# Designing a minibinder against an Actinomycetes lysozyme

The target is a lysozyme from Actinomycetes: MLPLPRAPRVAAALLTAAVAGLTAFQTTTADAAPTRPVLTAEARAAGVTPGNATMGWRQQSPTAGRSAASTLPSTTAPSATTRVGAGSALASARTAAVKKKAFVPKGVLGIDVSSWQRDVNWDAQVKSGKVFAYVKATEGTGYKNPYFRSQYTGSYYAGMVRGAYHFATPNTSSGKKQAQVFAKNGGGWSPDGRTLPGVLDIEYNPYGSTCYGLSKASMVAWVKSFTAEYKRLTTRDAVIYTTTDWWTRCTGNSKALSATNPLWLARYATTPGTLPGGWTWATFWQYTNTPLDQNRFSSTYARLVVLATDAG

The starting binder is: MKLNFNEEELDEEGRKIFEKYKKAYEKVKSKVRKGVTVSEAMDLLEASIELGRYKREKKIELKI

Folding the sequences together gives this model.
């Protein structure tokens, strides 16, 4: 796959803080098949349950992403009539909240969703300016997003360019096997102008040690195994979603994938910051999870359509 | 072309929409290495959206 044009520069300034609130939401839920992996304390505190780890889960609020995907509230305080218990003070607070705008980078904007969002109001997402989406399909070999079909077809019917993503669990099975499960369960590709290449979401382990117990060399081999098989099945180079920190720690900051696989970098800030490996730009940048996971594609809408069309 | 639906389910309106889509798709595909214009990419996107709306209205199953 040829790399897309340079990522546009984002203005410095506002850091959008991810709020990680612990709620009653996190204890049971996704009773999947016979064996459920044990979550780390950090994953439980972030509201993760087995199978519902999302891109950037370490900073997820258990409820914020679902609500925003369904309703799409304004970027400020609720639009309900402001009550005046302290007229001046409330008016000033409301005005300050309105003037305090969340950072949005320039470029083509999209979201990513998983079972956290359940039913998504796709027309509202489009109305808010989102033109692409990525939808969780699978995790490891045993989890499939039960909302995948509705989310994947709903985004398509709303006129979005969309694709699927796979949450990697490198210690549970080979990269080849996980790519096969992914491609067979929604992660495939069609040269239809609407389907983006699939994504390998490889990041912090919600079930144990950060690097899944793999050496740096074994991790790189795992990623190569996944991306080689995905390319064999689909003709597309998978996008790699990660953070600079995780890639540095768990692959030794490997340059092995940067010539072939587009980067989707997660960093909740006003710039993508330092890129990992040999990547000189990020094709996608996940820049916030508030009110839900939001992303910038680094080029034009036309180039996004080309990415969805190009079979390699 | 790998289709995400069964072409045999199209009526006459659907076949016209699909032909418009195919033409736009082949134009973009033929130029992906040479430079696709904004107009060509947007023509494909619009045709693909129109086809998607038709498929939803006619309850044609999407293959995933």
């Amino acid at each position: 796959m040829l790399p897309l044009p340079r990522a546009p520069r984002v203005a410095a300034a506002l850091l959008t803080a991810a709020v990680a609130g612990l709620t009653a939401f996190q204890t049971t839920t996704a009773d999947a098949a016979p064996t459920r992996p044990v979550l780390t304390a950090e994953a439980r505190a972030a509201g993760v349950t087995p199978g519902n780890a999302t891109m950037g889960w370490r900073q997820q609020s258990p409820t914020a992403g679902r609500s925003a995907a369904s309703t799409l509230p304004s970027t400020t305080a609720p639009s309900a009539t402001t009550r005046v218990g302290a007229g001046s003070a409330l008016a000033s607070a409301r005005t300050a909240a309105v003037k305090k705008k969340a950072f949005v980078p320039k470029g083509v904007l999209g979201i990513d969703v998983s079972s956290w969002q359940r039913d998504v109001n796709w027309d509202a997402q489009v109305k808010s300016g989102k033109v692409f989406a990525y939808v969780k399909a699978t995790e490891g070999t045993g989890y499939k997003n039960p909302y995948f079909r509705s989310q994947y077809t709903g985004s398509y019917y709303a006129g979005m360019v969309r694709g699927a993503y796979h949450f990697a669990t490198p210690n549970t099975s080979s990269g080849k096997k996980q790519a096969q499960v992914f491609a067979k369960n929604g992660g495939g590709w069609s040269p239809d102008g609407r389907t983006l290449p699939g994504v390998l979401d490889i990041e912090y382990n919600p079930y144990g040690s950060t690097c899944y117990g793999l050496s740096k060399a074994s991790m790189v081999a795992w990623v190569k195994s996944f991306t080689a098989e995905y390319k064999r099945l689909t003709t597309r180079d998978a996008v790699i979603y990660t953070t600079t920190d995780w890639w540095t720690r768990c692959t030794g900051n490997s340059k092995a994938l940067s010539a072939t696989n587009p980067l989707w970098l997660a960093r909740y800030a006003t710039t993508p910051g330092t890129l990992p490996g040999g990547w000189t730009w990020a094709t996608f940048w996940q820049y916030t999870n508030t009110p839900l996971d939001q992303n910038r594609f680094s080029s034009t809408y036309a180039r996004l359509v080309v990415l969805a069309t190009d079979a390699g | 072309m790998k289709l995400n639906f069964n072409e045999e389910e199209l009526d006459e309106e659907g076949r016209k929409i699909f032909e418009k889509y195919k033409k736009a798709y082949e134009k973009v595909k033929s130029k992906v290495r040479k430079g696709v214009t904004v107009s060509e990419a947007m023509d494909l996107l619009e045709a693909s959206i129109e086809l998607g709306r038709y498929k939803r209205e006619k309850k044609i199953e999407l293959k995933i």

Nothing here is measured at the bench; all structures and effects on binding are computer predictions.

## Helix 2 and its neighbours

What does A41P+S48P+K55F do to the starting design?

Computed binding goes down sharply, and the binder can no longer be placed reliably. Originally, binder A41 rests against target A302 and V305, S48 hydrogen-bonds to target R194, and K55 to target Y156. All three sit in helix 2, which two prolines probably distort, since proline lacks the backbone NH that helical hydrogen bonds need.

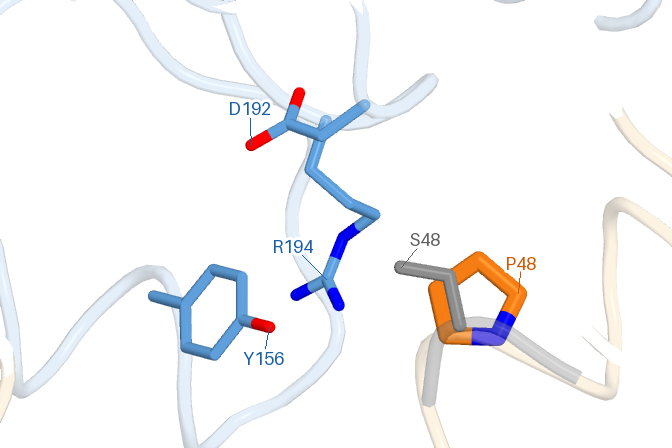
S48P is overlaid on the earlier pose, with the old side chain gray, the new one orange and target Y156, D192 and R194 blue. Only one of the repeated predictions is pictured each time, with dashes for its possible hydrogen bonds; only those that persist from model to model count as bonds in the text.

How does Y21K+L45R+R56M fare?

It sends computed binding far down, leaving no trustworthy pose. In the starting design, Y21 of helix 1 hydrogen-bonds to the backbone of target D192. On helix 2, L45 lies against target Y301 and V305, and R56 against target Y157. Three separate contact sites change chemistry together, so none can be singled out.

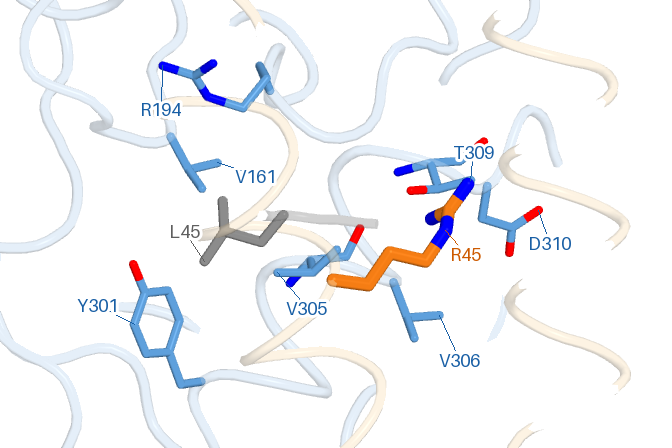
L45R is laid onto the earlier pose near target R194, Y301 and V305.

What about L45M+G52H+R56K?

Computed binding drops steeply, and the placement is again uncertain. Methionine keeps binder position 45 hydrophobic, and lysine keeps position 56 positive. The least conservative change is at G52, where helix 2 skims target Y156 and Y157, and a histidine ring may not fit there.

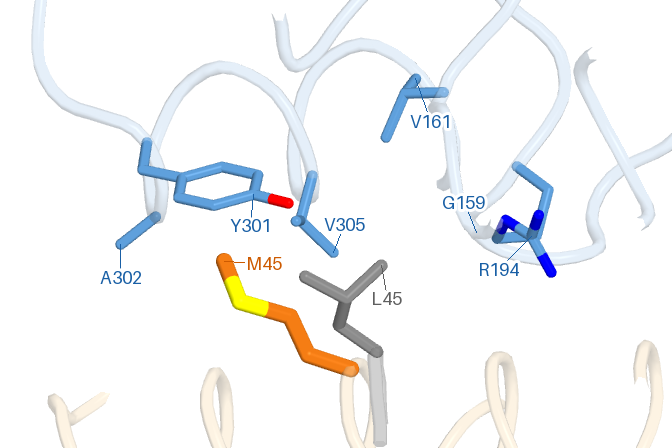
L45M appears on the earlier pose beside target V161, Y301 and V305.

Where does L45Q+I60G take the design?

Computed binding goes a long way down, with no dependable pose, so the starting design remains the current lead. Glutamine puts a polar amide where leucine meets target Y301 and V305. Binder I60 only grazes target Y157, but glycine could loosen the loop after helix 2. Either change might be responsible.

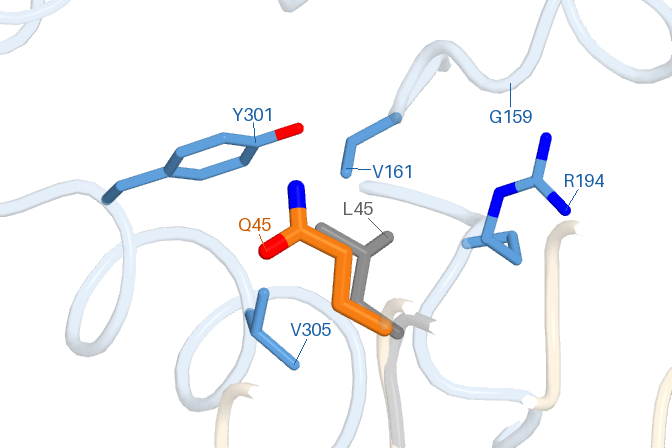
L45Q is superimposed on the earlier pose with target R194, Y301 and V305.

## The loops and the face toward target Y156 and Y157

What follows from R33G+K55L+I64P?

Computed binding goes up, and this becomes the current lead. In the loop between the helices, R33's hydrogen bond to the backbone of target G312 gives way to one from the G33 backbone to target D310. L55 loses the lysine's hydrogen bond and packing with target Y156 and just brushes Y157. At the binder's tail, P64 keeps only target R149 from the isoleucine's patch of F148, R149, Y152 and T153.

The binder also shifts, bringing its L3 onto target Y156 and its Y25 onto target D192, while its V36 leaves target V306. The benefit may lie in this new seating, though no single change can claim it.

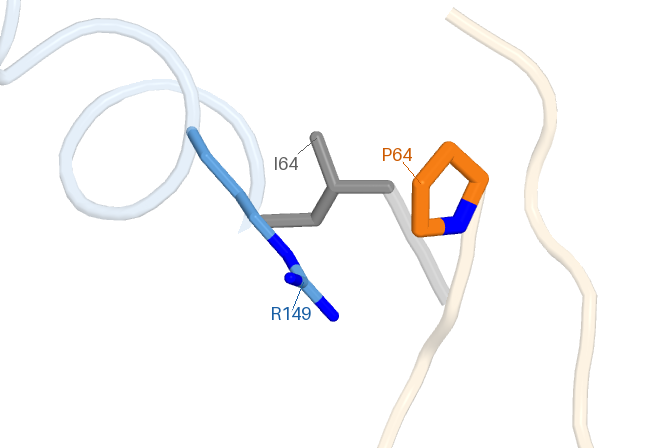
I64P is shown beside target R149, with the old binder laid onto the new pose.

What happens when L45R+L51F is added?

Computed binding rises, and both changes are carried forward. R45 keeps the leucine's packing against target Y301 but not V305, while F51 lightly touches target Y156 from a helix 2 position that had no stable contact. The pose moves again: binder M1 meets target D192, and K2 forms a backbone-to-backbone hydrogen bond with target P191, although A41 loses some packing.

Arginine's long stem and flat charged tip can suit a tyrosine ring. L45R also belongs to an earlier losing step, so its effect probably depends on the surrounding sequence, or its companions decide both results.

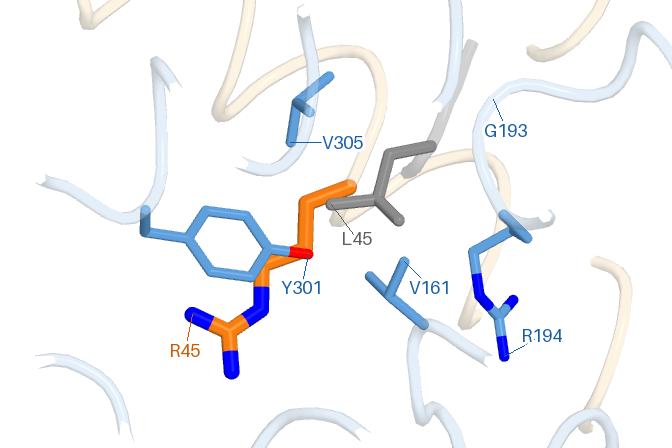
L45R is seen among target V161, R194, Y301 and V305.

How does the current lead respond to F51K+R56Y?

Its computed binding falls heavily. Y56 still lies against target Y157, but it cannot replace the arginine's salt bridge to target D123. K51 brings a positive charge near target R194, which is also positive. The pose shifts, and binder K2 lets go of target P191. Losing an attraction while adding a repulsion is a plausible cause.

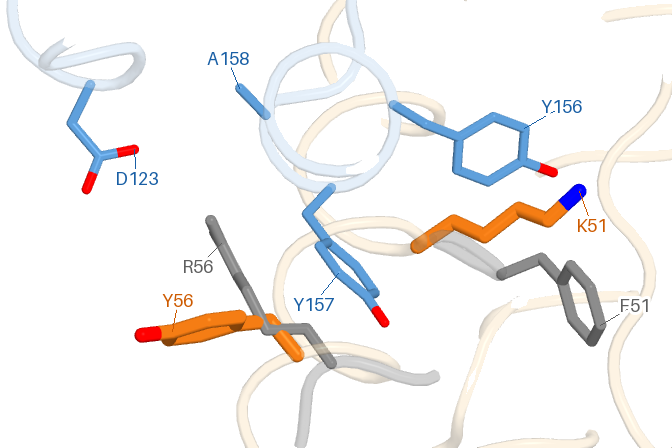
R56Y and F51K are shown with target D123, Y156 and Y157.

## The binder's tail and the patch around target Y301

What is the effect of A24L+R53M+P64I?

Computed binding goes down. Position 24 in helix 1 has no lasting target contact in either form, and position 53 in helix 2 only skims target Y157. In the current lead, P64 rests on target F148, R149 and Y152. Isoleucine adds T153, but binder L62 loses its backbone hydrogen bond to that same residue. Proline's rigidity may hold the tail in a more useful shape.

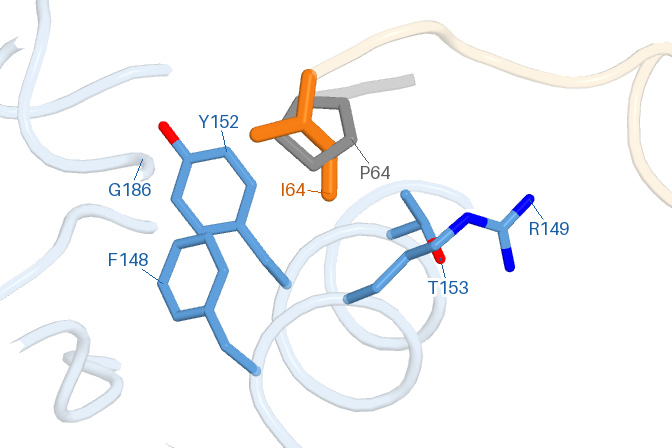
P64I is pictured against target F148, R149, Y152 and T153.

And S48N+P64I?

This step also lowers computed binding. N48 touches target G159 and R194 but lacks the serine's hydrogen bonds to R194, which suggests that a small hydroxyl fits this spot better than a longer amide. I64 again reaches target T153. New contacts appear elsewhere, but binder L3 and Y21 lose their respective packing and hydrogen bond with target Y156.

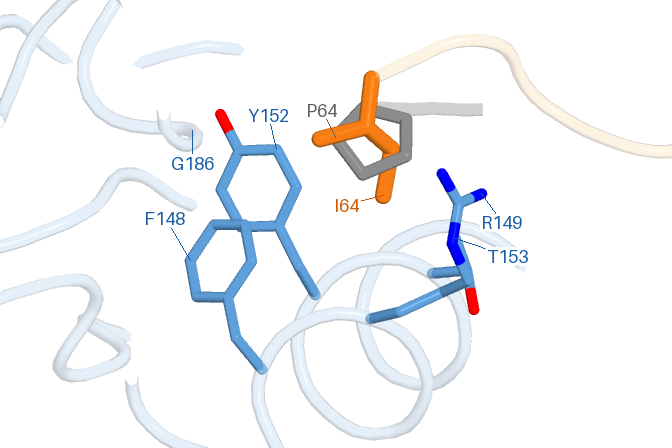
Target F148, R149, Y152 and T153 are drawn around P64I.

What comes of K29L+V36L+R45M?

Computed binding declines. Position 29 in helix 1 stays at the fringe of target T309, and L36 in the connecting loop loses most of the valine's contact with target V306. M45 spreads across target V161, R194, Y301 and V305, where arginine lies only against Y301. Meanwhile, binder L55 loses its packing and L62 its backbone hydrogen bond with target Y157, which may outweigh that wider coverage.

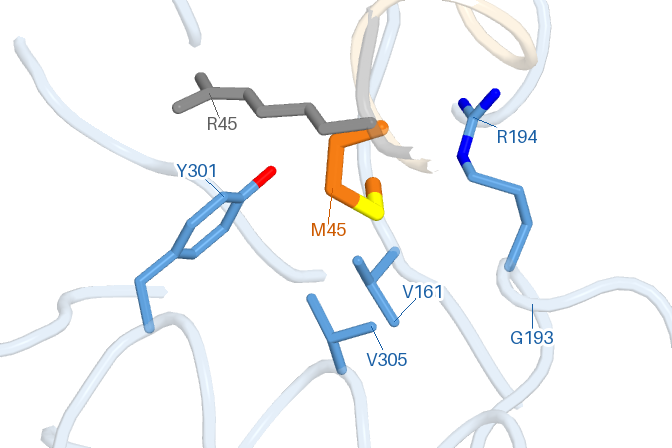
R45M is shown with target V161, R194, Y301 and V305, the old binder overlaid on the new pose.

How does R45W+I49Y+G52R turn out?

Computed binding plunges, and no reliable pose emerges. In the current lead, binder R45 meets target Y301, I49 sits against target G159, and G52 passes close to target Y156 and Y157. Adding bulk on successive turns of helix 2 probably stops this face from settling onto the target.

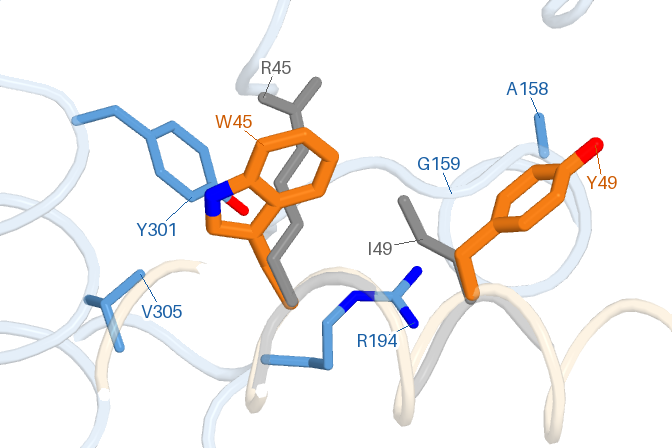
R45W and I49Y are placed on the earlier pose near target G159, R194 and Y301.

What does R45F+P64I bring?

Computed binding moves down. Like methionine, F45 covers target V161, R194, Y301 and V305, while I64 trades target F148 for T153. The binder shifts, losing L3's contact with target D192 and Y21's hydrogen bond to target Y156. Broader hydrophobic contact at position 45 again accompanies losses elsewhere, though the tail change could equally be the cause.

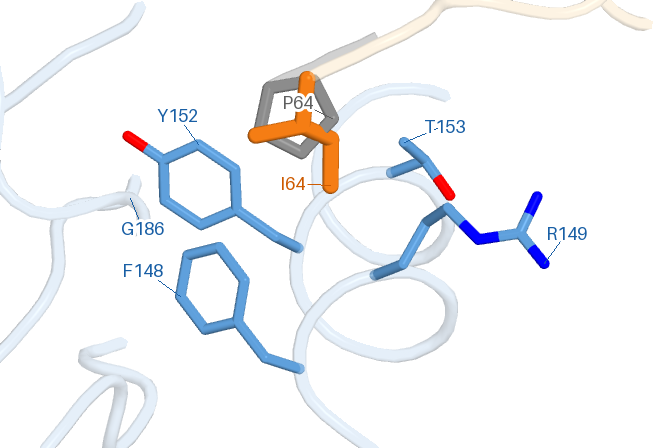
This view of P64I includes target F148, R149, Y152 and T153.

## The terminal loops and the small residues of helix 2

Which way does L3F+I60F+E61D move computed binding?

It goes down by a wide margin. F60 keeps the backbone hydrogen bond to target Y157 and D61 keeps the salt bridge to target R149, so these tail contacts do not explain the drop. At the binder's other end, F3 holds target Y156 but loses D192, K2 separates from target P191, and Y21 loses its hydrogen bond to target Y156. The larger ring may unseat the N-terminal loop.

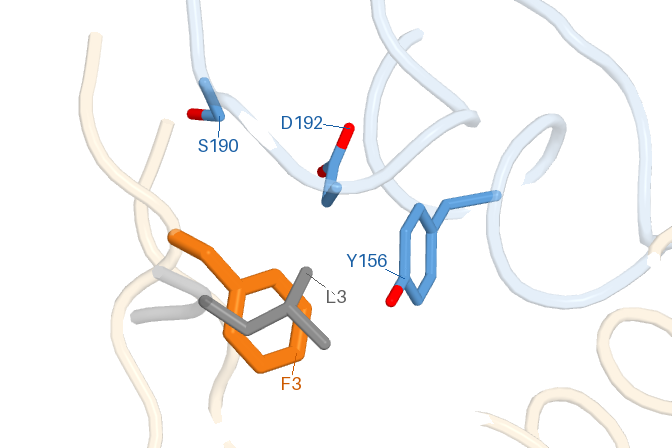
L3F is shown next to target Y156, S190 and D192.

What is the result of V32T+A41S+G52E?

Computed binding goes down steeply, with no credible placement. In the current lead, loop residue V32 touches target D310, and A41 fits against the nonpolar target A302 and V305. Hydroxyls may be costly to bury at those sites, and glutamate may crowd target Y156 and Y157. Every replacement of G52 tried coincides with an unresolved pose, though always alongside other changes.

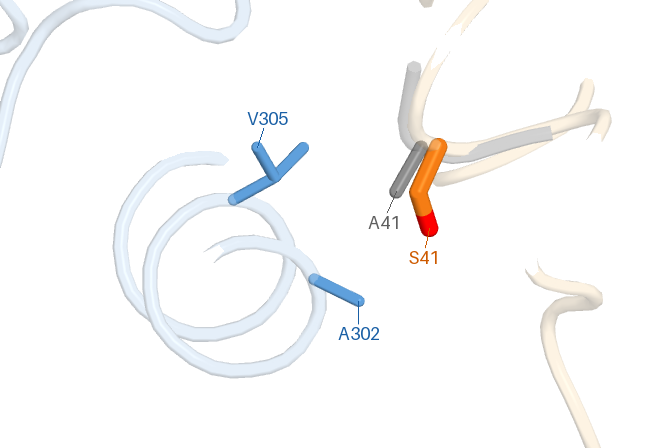
A41S is laid onto the earlier pose beside target A302 and V305.

## The whole interface

Which design comes out best?

It is the starting binder with R33G+K55L+I64P and L45R+L51F. Its computed binding is far above that of the start, and its interface is predicted with confidence.

Its sequence is: MKLNFNEEELDEEGRKIFEKYKKAYEKVKSKVGKGVTVSEAMDLREASIEFGRYLREKKIELKP

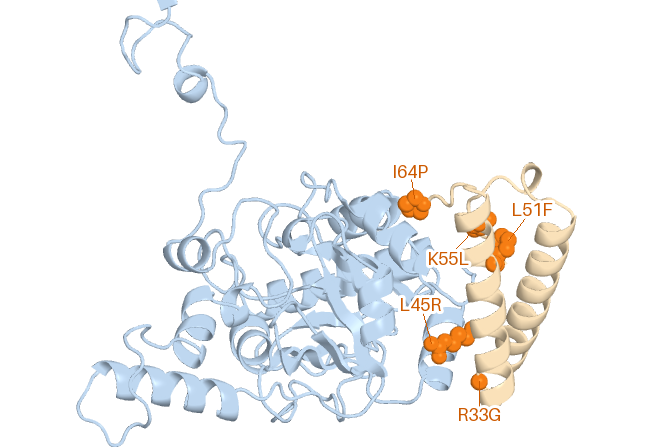
The final complex has the target in pale blue, the binder in pale orange and the side chains that differ from the start as orange spheres.

What does this target want from a binder?

Since every step combines changes, the preferences at single positions are inferences. Along helix 2, the predictions favor a small nonpolar A41 against target A302 and V305, R45 on target Y301, and a small hydrogen-bonding S48 at target R194. Farther along, they favor I49 against target G159, an uncharged F51, glycine at 52, and an R56 that pairs with target D123 while it and L55 rest on target Y157.

Around that helix, they favor leucine at 3 and tyrosines at 21 and 25 to hold the target's P191–G193 loop, helped by the K2 backbone. In the tail, they favor backbone hydrogen bonds to target T153 and Y157, an acidic residue at 61 facing target R149, and proline at 64.

The predictions argue against prolines within helix 2, added bulk on its closely fitting face, and a positive charge at binder position 51. They also disfavor extra local packing that comes with lost hydrogen bonds elsewhere in the interface.